Fitting a helical minibinder to a DUF1579 domain-containing protein

The chosen site on this DUF1579 domain-containing protein posed a problem of mixed chemistry. Methionines, prolines and valines offered nonpolar surface, but acidic and basic side chains lay among them, spread over strands and loops. A binder had to cover the former without stranding the latter away from water or a partner.

Target sequence: MKEFEPLMGEWHSEGEVPMEPPMKLSAETKIERLGKFILLSSVSEPAEMPDSISIIGGAPDGEPQPMHYFDSRGVKRLFMMALEGSTWKIWRASGEDWNGPNGPGFNQRFIGEISADGQTIEARWERGMGDAGDQWETDFPIKYFRK

Starting binder, 77 residues: MSEESRRIQRRFLRKARKLFRKAKRELRKGKDKDEVLEEFKIRLAFLKYFYRGDLDDGAKRKAERLLRKLEREVEKS

The two are predicted to dock like this:
Amino acid sequence: MKEFEPLMGEWHSEGEVPMEPPMKLSAETKIERLGKFILLSSVSEPAEMPDSISIIGGAPDGEPQPMHYFDSRGVKRLFMMALEGSTWKIWRASGEDWNGPNGPGFNQRFIGEISADGQTIEARWERGMGDAGDQWETDFPIKYFRK
Amino acid sequence: MSEESRRIQRRFLRKARKLFRKAKRELRKGKDKDEVLEEFKIRLAFLKYFYRGDLDDGAKRKAERLLRKLEREVEKS
Repeated sequence: MKEFEPLMGEWHSEGEVPMEPPMKLSAETKIERLGKFILLSSVSEPAEMPDSISIIGGAPDGEPQPMHYFDSRGVKRLFMMALEGSTWKIWRASGEDWNGPNGPGFNQRFIGEISADGQTIEARWERGMGDAGDQWETDFPIKYFRK
Repeated sequence: MSEESRRIQRRFLRKARKLFRKAKRELRKGKDKDEVLEEFKIRLAFLKYFYRGDLDDGAKRKAERLLRKLEREVEKS
């Protein structure tokens, strides 16, 4: 779990869904230790964007960690999370059904790059299209600023 | 349709009705009617975006009926 130290703390994030009019997104995110686990919580804008909490951990150190996600819509998801060098990754766990009631109708992943000074993260959520959910395209970009 | 999906759709509709009630209150208070209608359309579109995997045709029709009701209110005022 020490590999996640660069993520610890409080972040402000901004993003934009390119719809008409564009939906500007922001969130306040706290990433903190909960014993051997990580607690990640977000409070989001606009009001239509769900607030969420995730608990990360339970796999051996150095491996991708399960991320149990819950949000204010009543959605629950199982993701995997890793930080490999400066690259922060989140993806849906094997066997998760993105076409079910807890999925958005497409596969999902998140990729972010932590800056050298640790003060920003340039990231994006992606949609996985096609029957296998492996034809990736950007859903929306998101940039984190350490508070 | 699963019970989980029905719950999520009910939550969507509760939020859509809340947006509608807010819009009606703003009209009663004299807020500009074109601004009220436009804001409702925008917020409903945002809400639909976040629930897009769970909306069946019935939920979509119910949300559309709220929009049409608000359009009539705006046209009358």

The structures were computed, and each mutation's effect was inferred from how a model rated the interface, with nothing measured. The binder initially approached the site mainly through residues 42 to 52 of its second helix, joined by Arg11 of the first. Mutations below always refer to the binder, and the starting sequence was the best design so far until another displaced it.

1. F50W and Y51L were tried together, and predicted affinity fell sharply. In the second helix, binder Phe50 had nestled against target Met23, Glu48, Met49 and Pro50, with its backbone hydrogen-bonded to target Arg73, while binder Tyr51 lay along that arginine. The variant could not be placed reliably. Tryptophan may have been too bulky, or leucine a poor substitute for a flat ring.

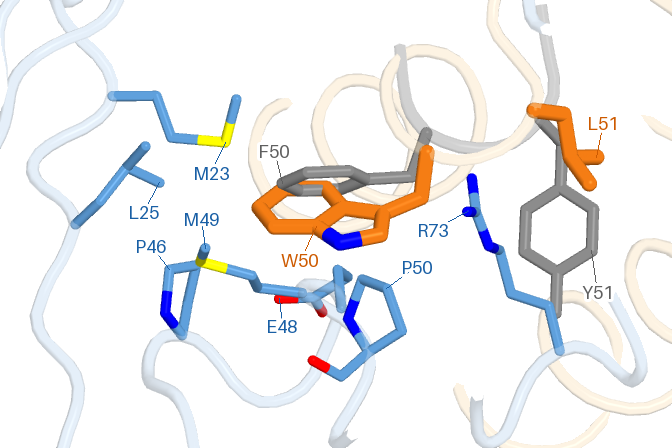
F50W and Y51L overlaid on the earlier pose near target Met23, Met49 and Arg73, with old side chains gray, new ones orange and target residues blue. The close-ups each come from a single predicted structure, whose polar contacts are dashed; a bond that most other predictions lack is treated as absent in the text.

2. F50D with Y51F made the design far less likely to bind, by the model. No dependable pose emerged. Phenylalanine preserved the ring at 51, whereas aspartate would have brought a negative charge beside the target's methionines and Glu48, making it the likelier culprit.

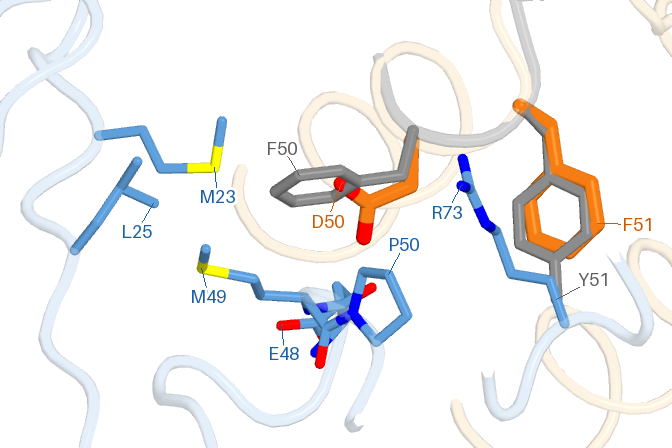
F50D and Y51F overlaid on the earlier pose, with target Met23, Glu48 and Arg73.

3. F46M and L47V brought a large predicted loss. Binder Phe46 had spanned target Met19, Met23, Pro46 and Glu48, and its neighbor Leu47 had also touched Glu48. Both replacements were nonpolar, yet the model found no convincing arrangement, suggesting that shape and reach mattered too.

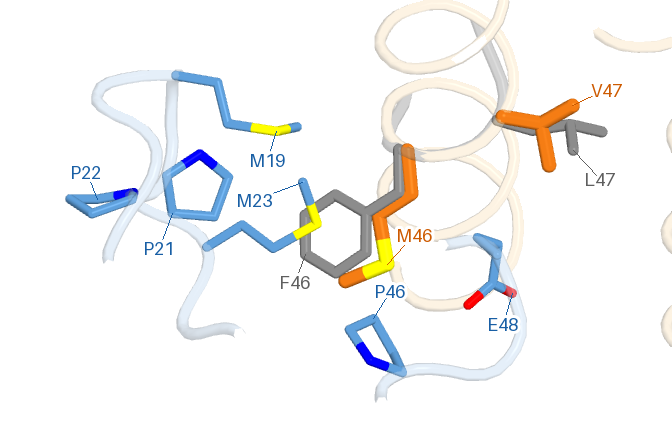
F46M and L47V beside target Met19, Met23, Pro46 and Glu48.

4. A45L with F46M was predicted to impair binding. Binder Leu45 reached target Met19, which alanine had only grazed. Binder Met46 retained target Met23, Pro46 and Glu48 but let go of Met19. Two flexible chains apparently did not make up for one broad ring, and the starting design remained in place.

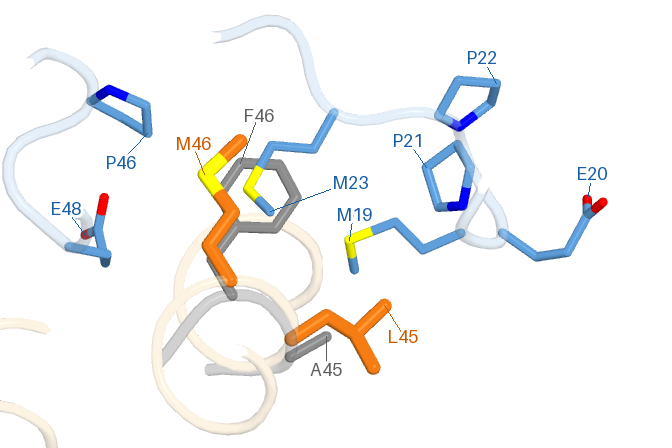
A45L and F46M beside target Met19, Met23 and Pro46.

5. F46Y and Y49F were combined, and predicted affinity rose. Binder Tyr46 kept the contacts of the old phenylalanine. One helical turn away, binder Phe49 gave up the tyrosine's hydrogen bond to target Asp139, stayed against Val17 and Met23, and added Phe140. A plain ring may have suited this greasy patch better, though either mutation could have supplied the gain. The variant became the best design so far.

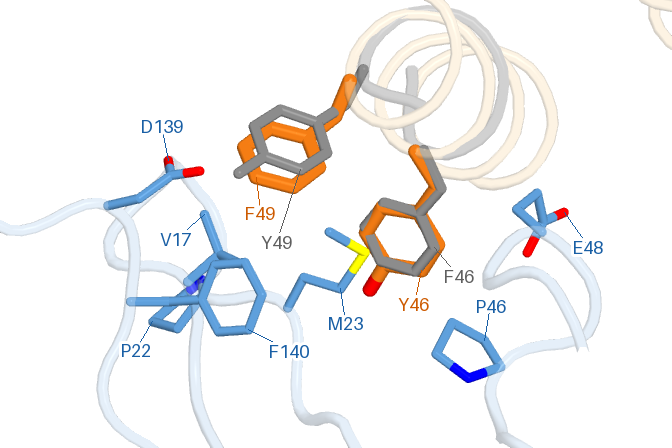
F46Y and Y49F among target Val17, Met23, Pro46, Asp139 and Phe140.

6. G53D and D54Y, in the loop after the second helix, gave a predicted gain. The original residues had scarcely reached the target. Binder Asp53 now formed a salt bridge with target Arg77 and touched Phe106, while binder Tyr54 covered target Val75 and hydrogen-bonded to Arg77. The pair seemed to put an idle loop to use, and both were carried forward.

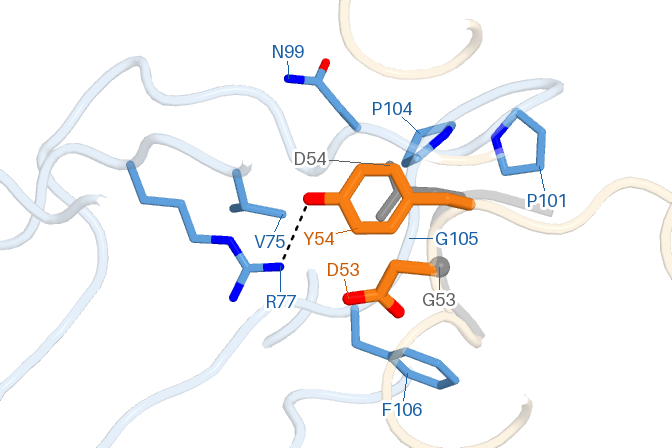
G53D and D54Y near target Val75, Arg77 and Phe106.

7. I8V, R11K and Y46S were predicted to impair binding severely. The binder adopted another pose. Its residue 8 left target Gly74 and Val75 for Met129, and residue 11 exchanged the backbone of target Arg73 for that of Gly130. Binder Ser46 hydrogen-bonded to target Arg73, away from the methionines that tyrosine had covered. Losing the ring was a plausible cause, but all three side chains had shrunk.

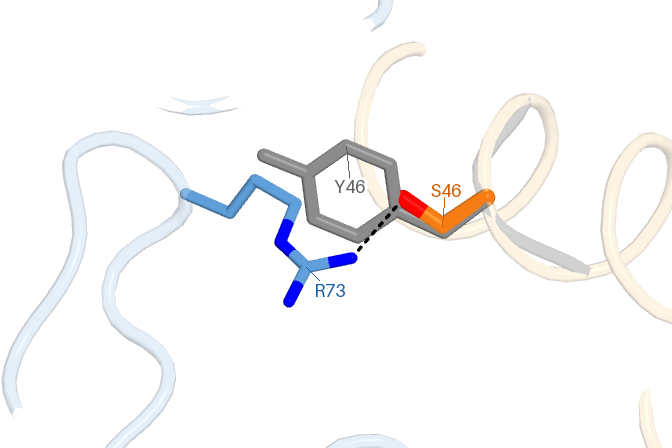
Y46S and target Arg73, with the old binder overlaid on the new pose.

8. With I42Y, F49M and Y54Q, predicted affinity dropped steeply. No trustworthy pose remained. Binder Ile42 had by then only brushed target Pro21, so the more evident sacrifices were the ring at 49, against target Val17, Met23 and Phe140, and the ring at 54, against Val75. Their separate costs were unknown.

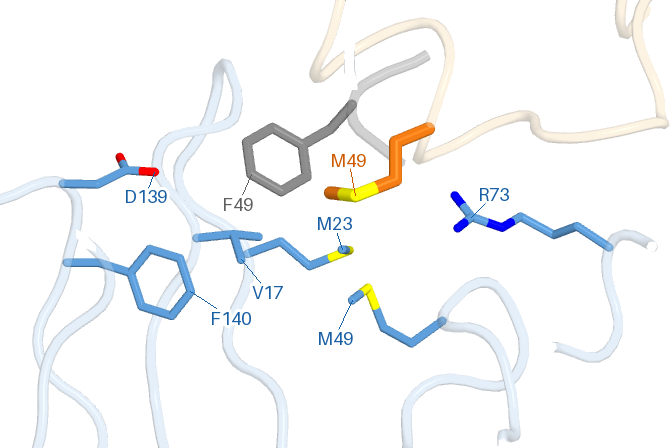
F49M among target Val17, Met23 and Phe140.

9. R11N and Y51F left predicted affinity essentially unchanged. Binder Asn11 preserved the hydrogen bond to the backbone of target Arg73, despite losing the longer chain's packing, and binder Phe51 still lay against Arg73. Neither the charge at 11 nor the hydroxyl at 51 appeared essential, which strengthened the suspicion of Asp50 in round 2. Neither mutation was kept.

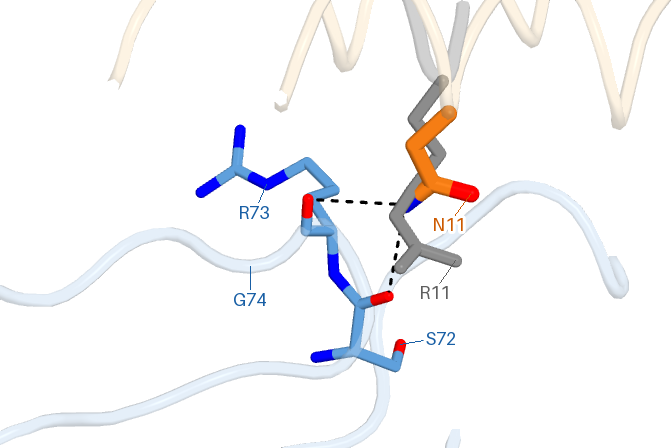
R11N beside target Ser72, Arg73 and Gly74.

10. R43K and F50Y left the binder much less likely to bind, by the model. In the second helix, binder Arg43 had formed a salt bridge with target Glu48, which lysine hardly reached. The pose shifted, and binder Tyr50 left the methionine patch to touch target Pro104 and Phe106 and hydrogen-bond to Gln108. Binder Ile8 also lost target Gly74. Both mutations looked conservative, but the added hydroxyl may not have fitted the original pocket, and lysine lacked arginine's broad bonding head.

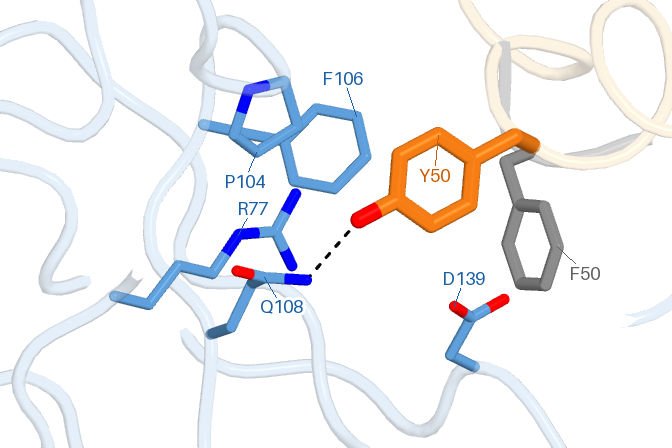
F50Y near target Pro104, Phe106 and Gln108, with the old binder overlaid on the new pose.

11. E4Y, E38K and I42K together were predicted to improve binding. In the first helix, binder Tyr4 rested on target Val75 and hydrogen-bonded to the backbone of Lys76, both of which glutamate had merely skimmed. Binder Lys42 leaned on target Pro21, while residue 38 had no lasting contact before or after. Binder Arg52 moved from target Phe106 to Arg127, and binder Asp53 switched its salt bridge from target Arg77 to Arg127. Tyr4 offered the clearest explanation, although it was never tested alone. All three mutations joined the best design so far.

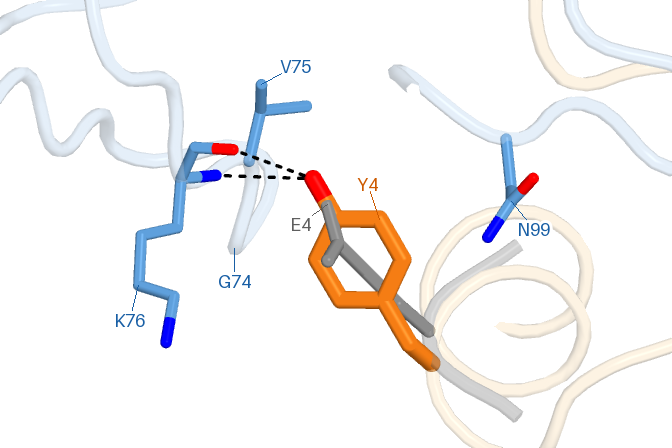
E4Y beside target Val75 and Lys76.

12. K42E and R52D produced a heavy predicted loss. Binder Arg52, at the end of the second helix, had paired with target Asp139 while lying close to the like-charged Arg127. Aspartate might have eased that repulsion, but would have faced another acid in Asp139. The model could not settle on a pose, and the simultaneous charge reversal beside target Pro21 may have contributed.

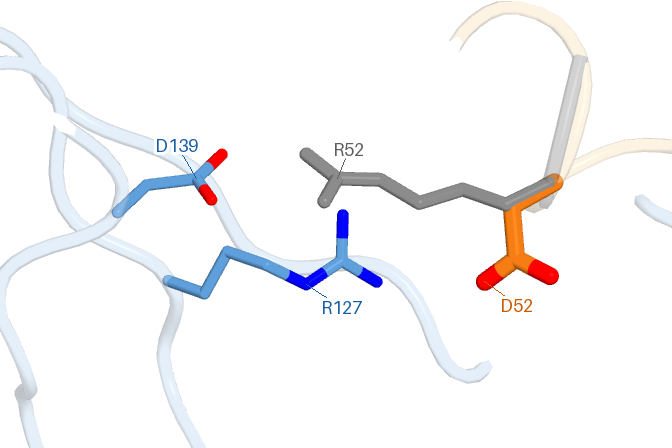
R52D overlaid on the earlier pose, with target Arg127 and Asp139.

13. After Y46N and F49I, predicted affinity fell a long way. The variant had no credible placement. Both binder rings had bordered target Met23, and small, polar asparagine and branched isoleucine probably could not reproduce their coverage, consistent with the other nonaromatic replacements at these positions.

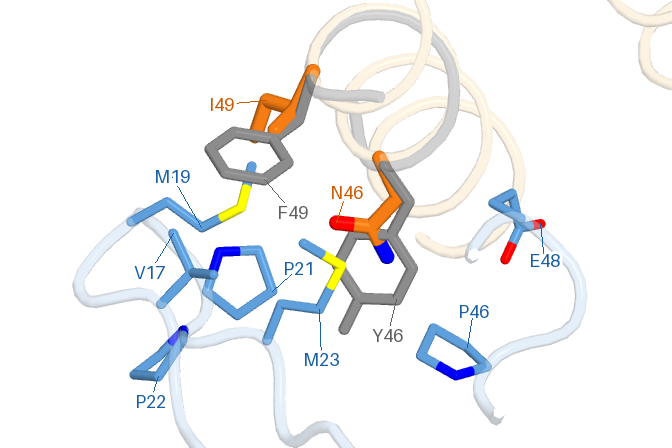
Y46N and F49I overlaid on the earlier pose, with target Val17, Met19 and Met23.

14. I8K with Y54I was predicted to weaken binding greatly. Binder Lys8 hydrogen-bonded to the backbone of target Gly74 but abandoned isoleucine's contact with Val75. Binder Ile54 held neither target Val75 nor Arg77. Binder Tyr4 also slipped off Val75, and residues 52 and 53 lost target Arg127. A new contact between binder Phe49 and target Met19 did not compensate. The side chains around Val75 seemed to work as a cluster.

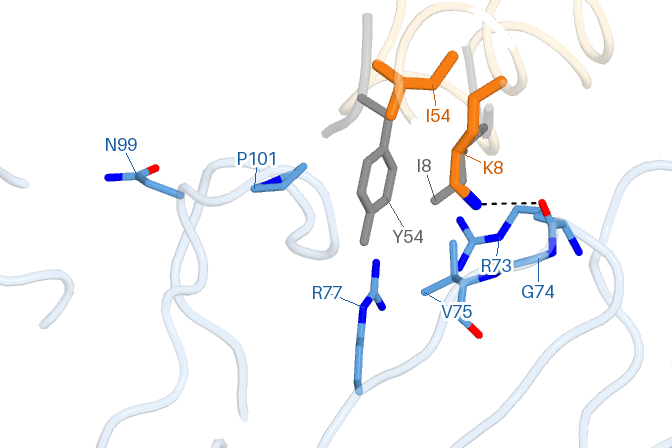
I8K and Y54I around target Gly74, Val75 and Arg77.

15. R43K, Y51P and Y54Q made binding far less likely, by the model. No reliable complex was obtained. The mutations removed the arginine that had paired with target Glu48 and the rings against target Arg73 and Val75. Proline, lacking a backbone amide hydrogen, could also have distorted the end of the helix.

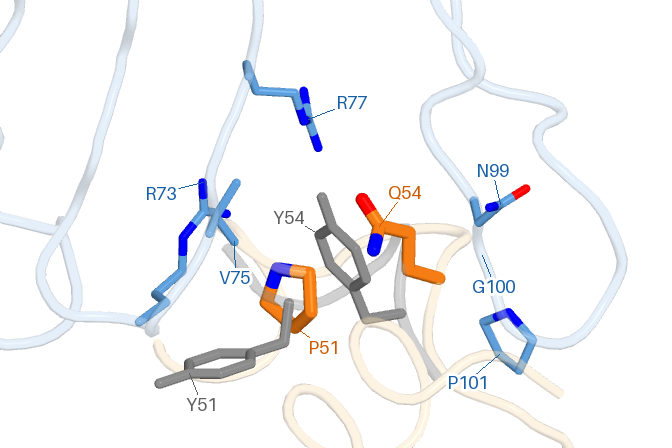
Y51P and Y54Q overlaid on the earlier pose, with target Arg73, Val75 and Arg77.

16. Y46L, Y51V and R52F led to a large predicted loss. In a changed pose, binder Leu46 kept target Met23 and Glu48 but lost Met19 and Pro46. Binder Val51 left target Arg73 for Phe106, and binder Phe52, unable to form the salt bridge with target Asp139, found no steady partner. General hydrophobicity apparently could not replace rings and a matched charge.

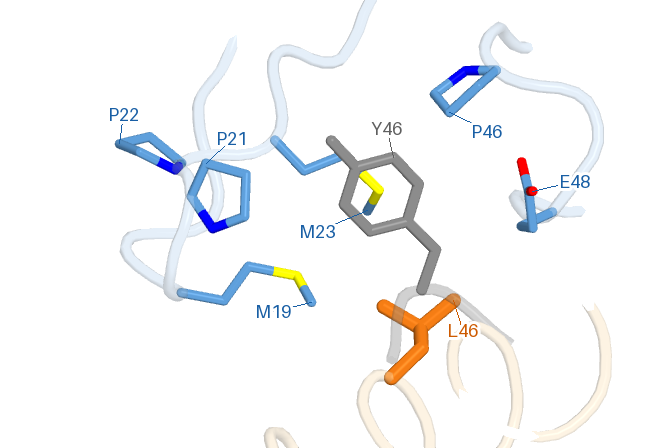
Y46L near target Met19, Met23, Pro46 and Glu48.

17. F50H and Y51R sent predicted affinity sharply down. The binder's position was left uncertain. Histidine would have offered a smaller, more polar ring to target Met23 and Met49, while arginine would have set a positive charge beside target Arg73. Either could have been responsible.

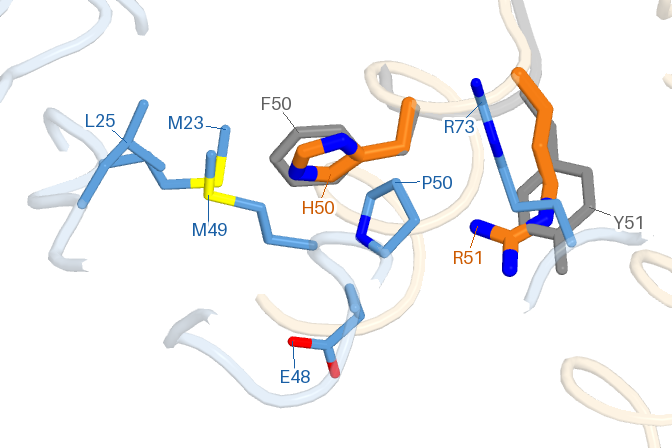
F50H and Y51R overlaid on the earlier pose, with target Met23, Met49 and Arg73.

The best design overall came from round 11 and carried E4Y, E38K, I42K, F46Y, Y49F, G53D and D54Y. It was far more likely to bind than the start, by the model, and its interface was predicted with confidence.

Final binder: MSEYSRRIQRRFLRKARKLFRKAKRELRKGKDKDEVLKEFKKRLAYLKFFYRDYLDDGAKRKAERLLRKLEREVEKS

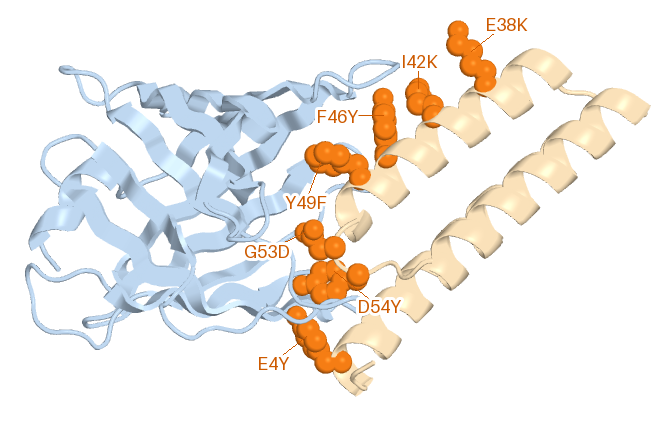
The final complex, with the target pale blue, the binder pale orange and side chains that differ from the start as orange spheres.

The predictions favored an aromatic core on the binder's second helix, gathered around target Met23: tyrosine or phenylalanine at 46 and 49, and specifically phenylalanine at 50. Either ring served at 51, against target Arg73. They also favored nonpolar cover for target Val75 from binder Tyr4, Ile8 and Tyr54, with the tyrosines adding hydrogen bonds. Around these patches, the preferred charge pairs were binder Arg43 with target Glu48, binder Arg52 with target Asp139, and binder Asp53 with target Arg77 or Arg127. Binder position 11 accepted arginine or asparagine as a donor to the target backbone.

Because mutations always came in groups, the cautions were inferences. The predictions argued against nonaromatic residues at 46, 49, 51 and 54, any tested replacement of Phe50, valine or lysine at 8, lysine at 43, and removal of the positive charge at 52.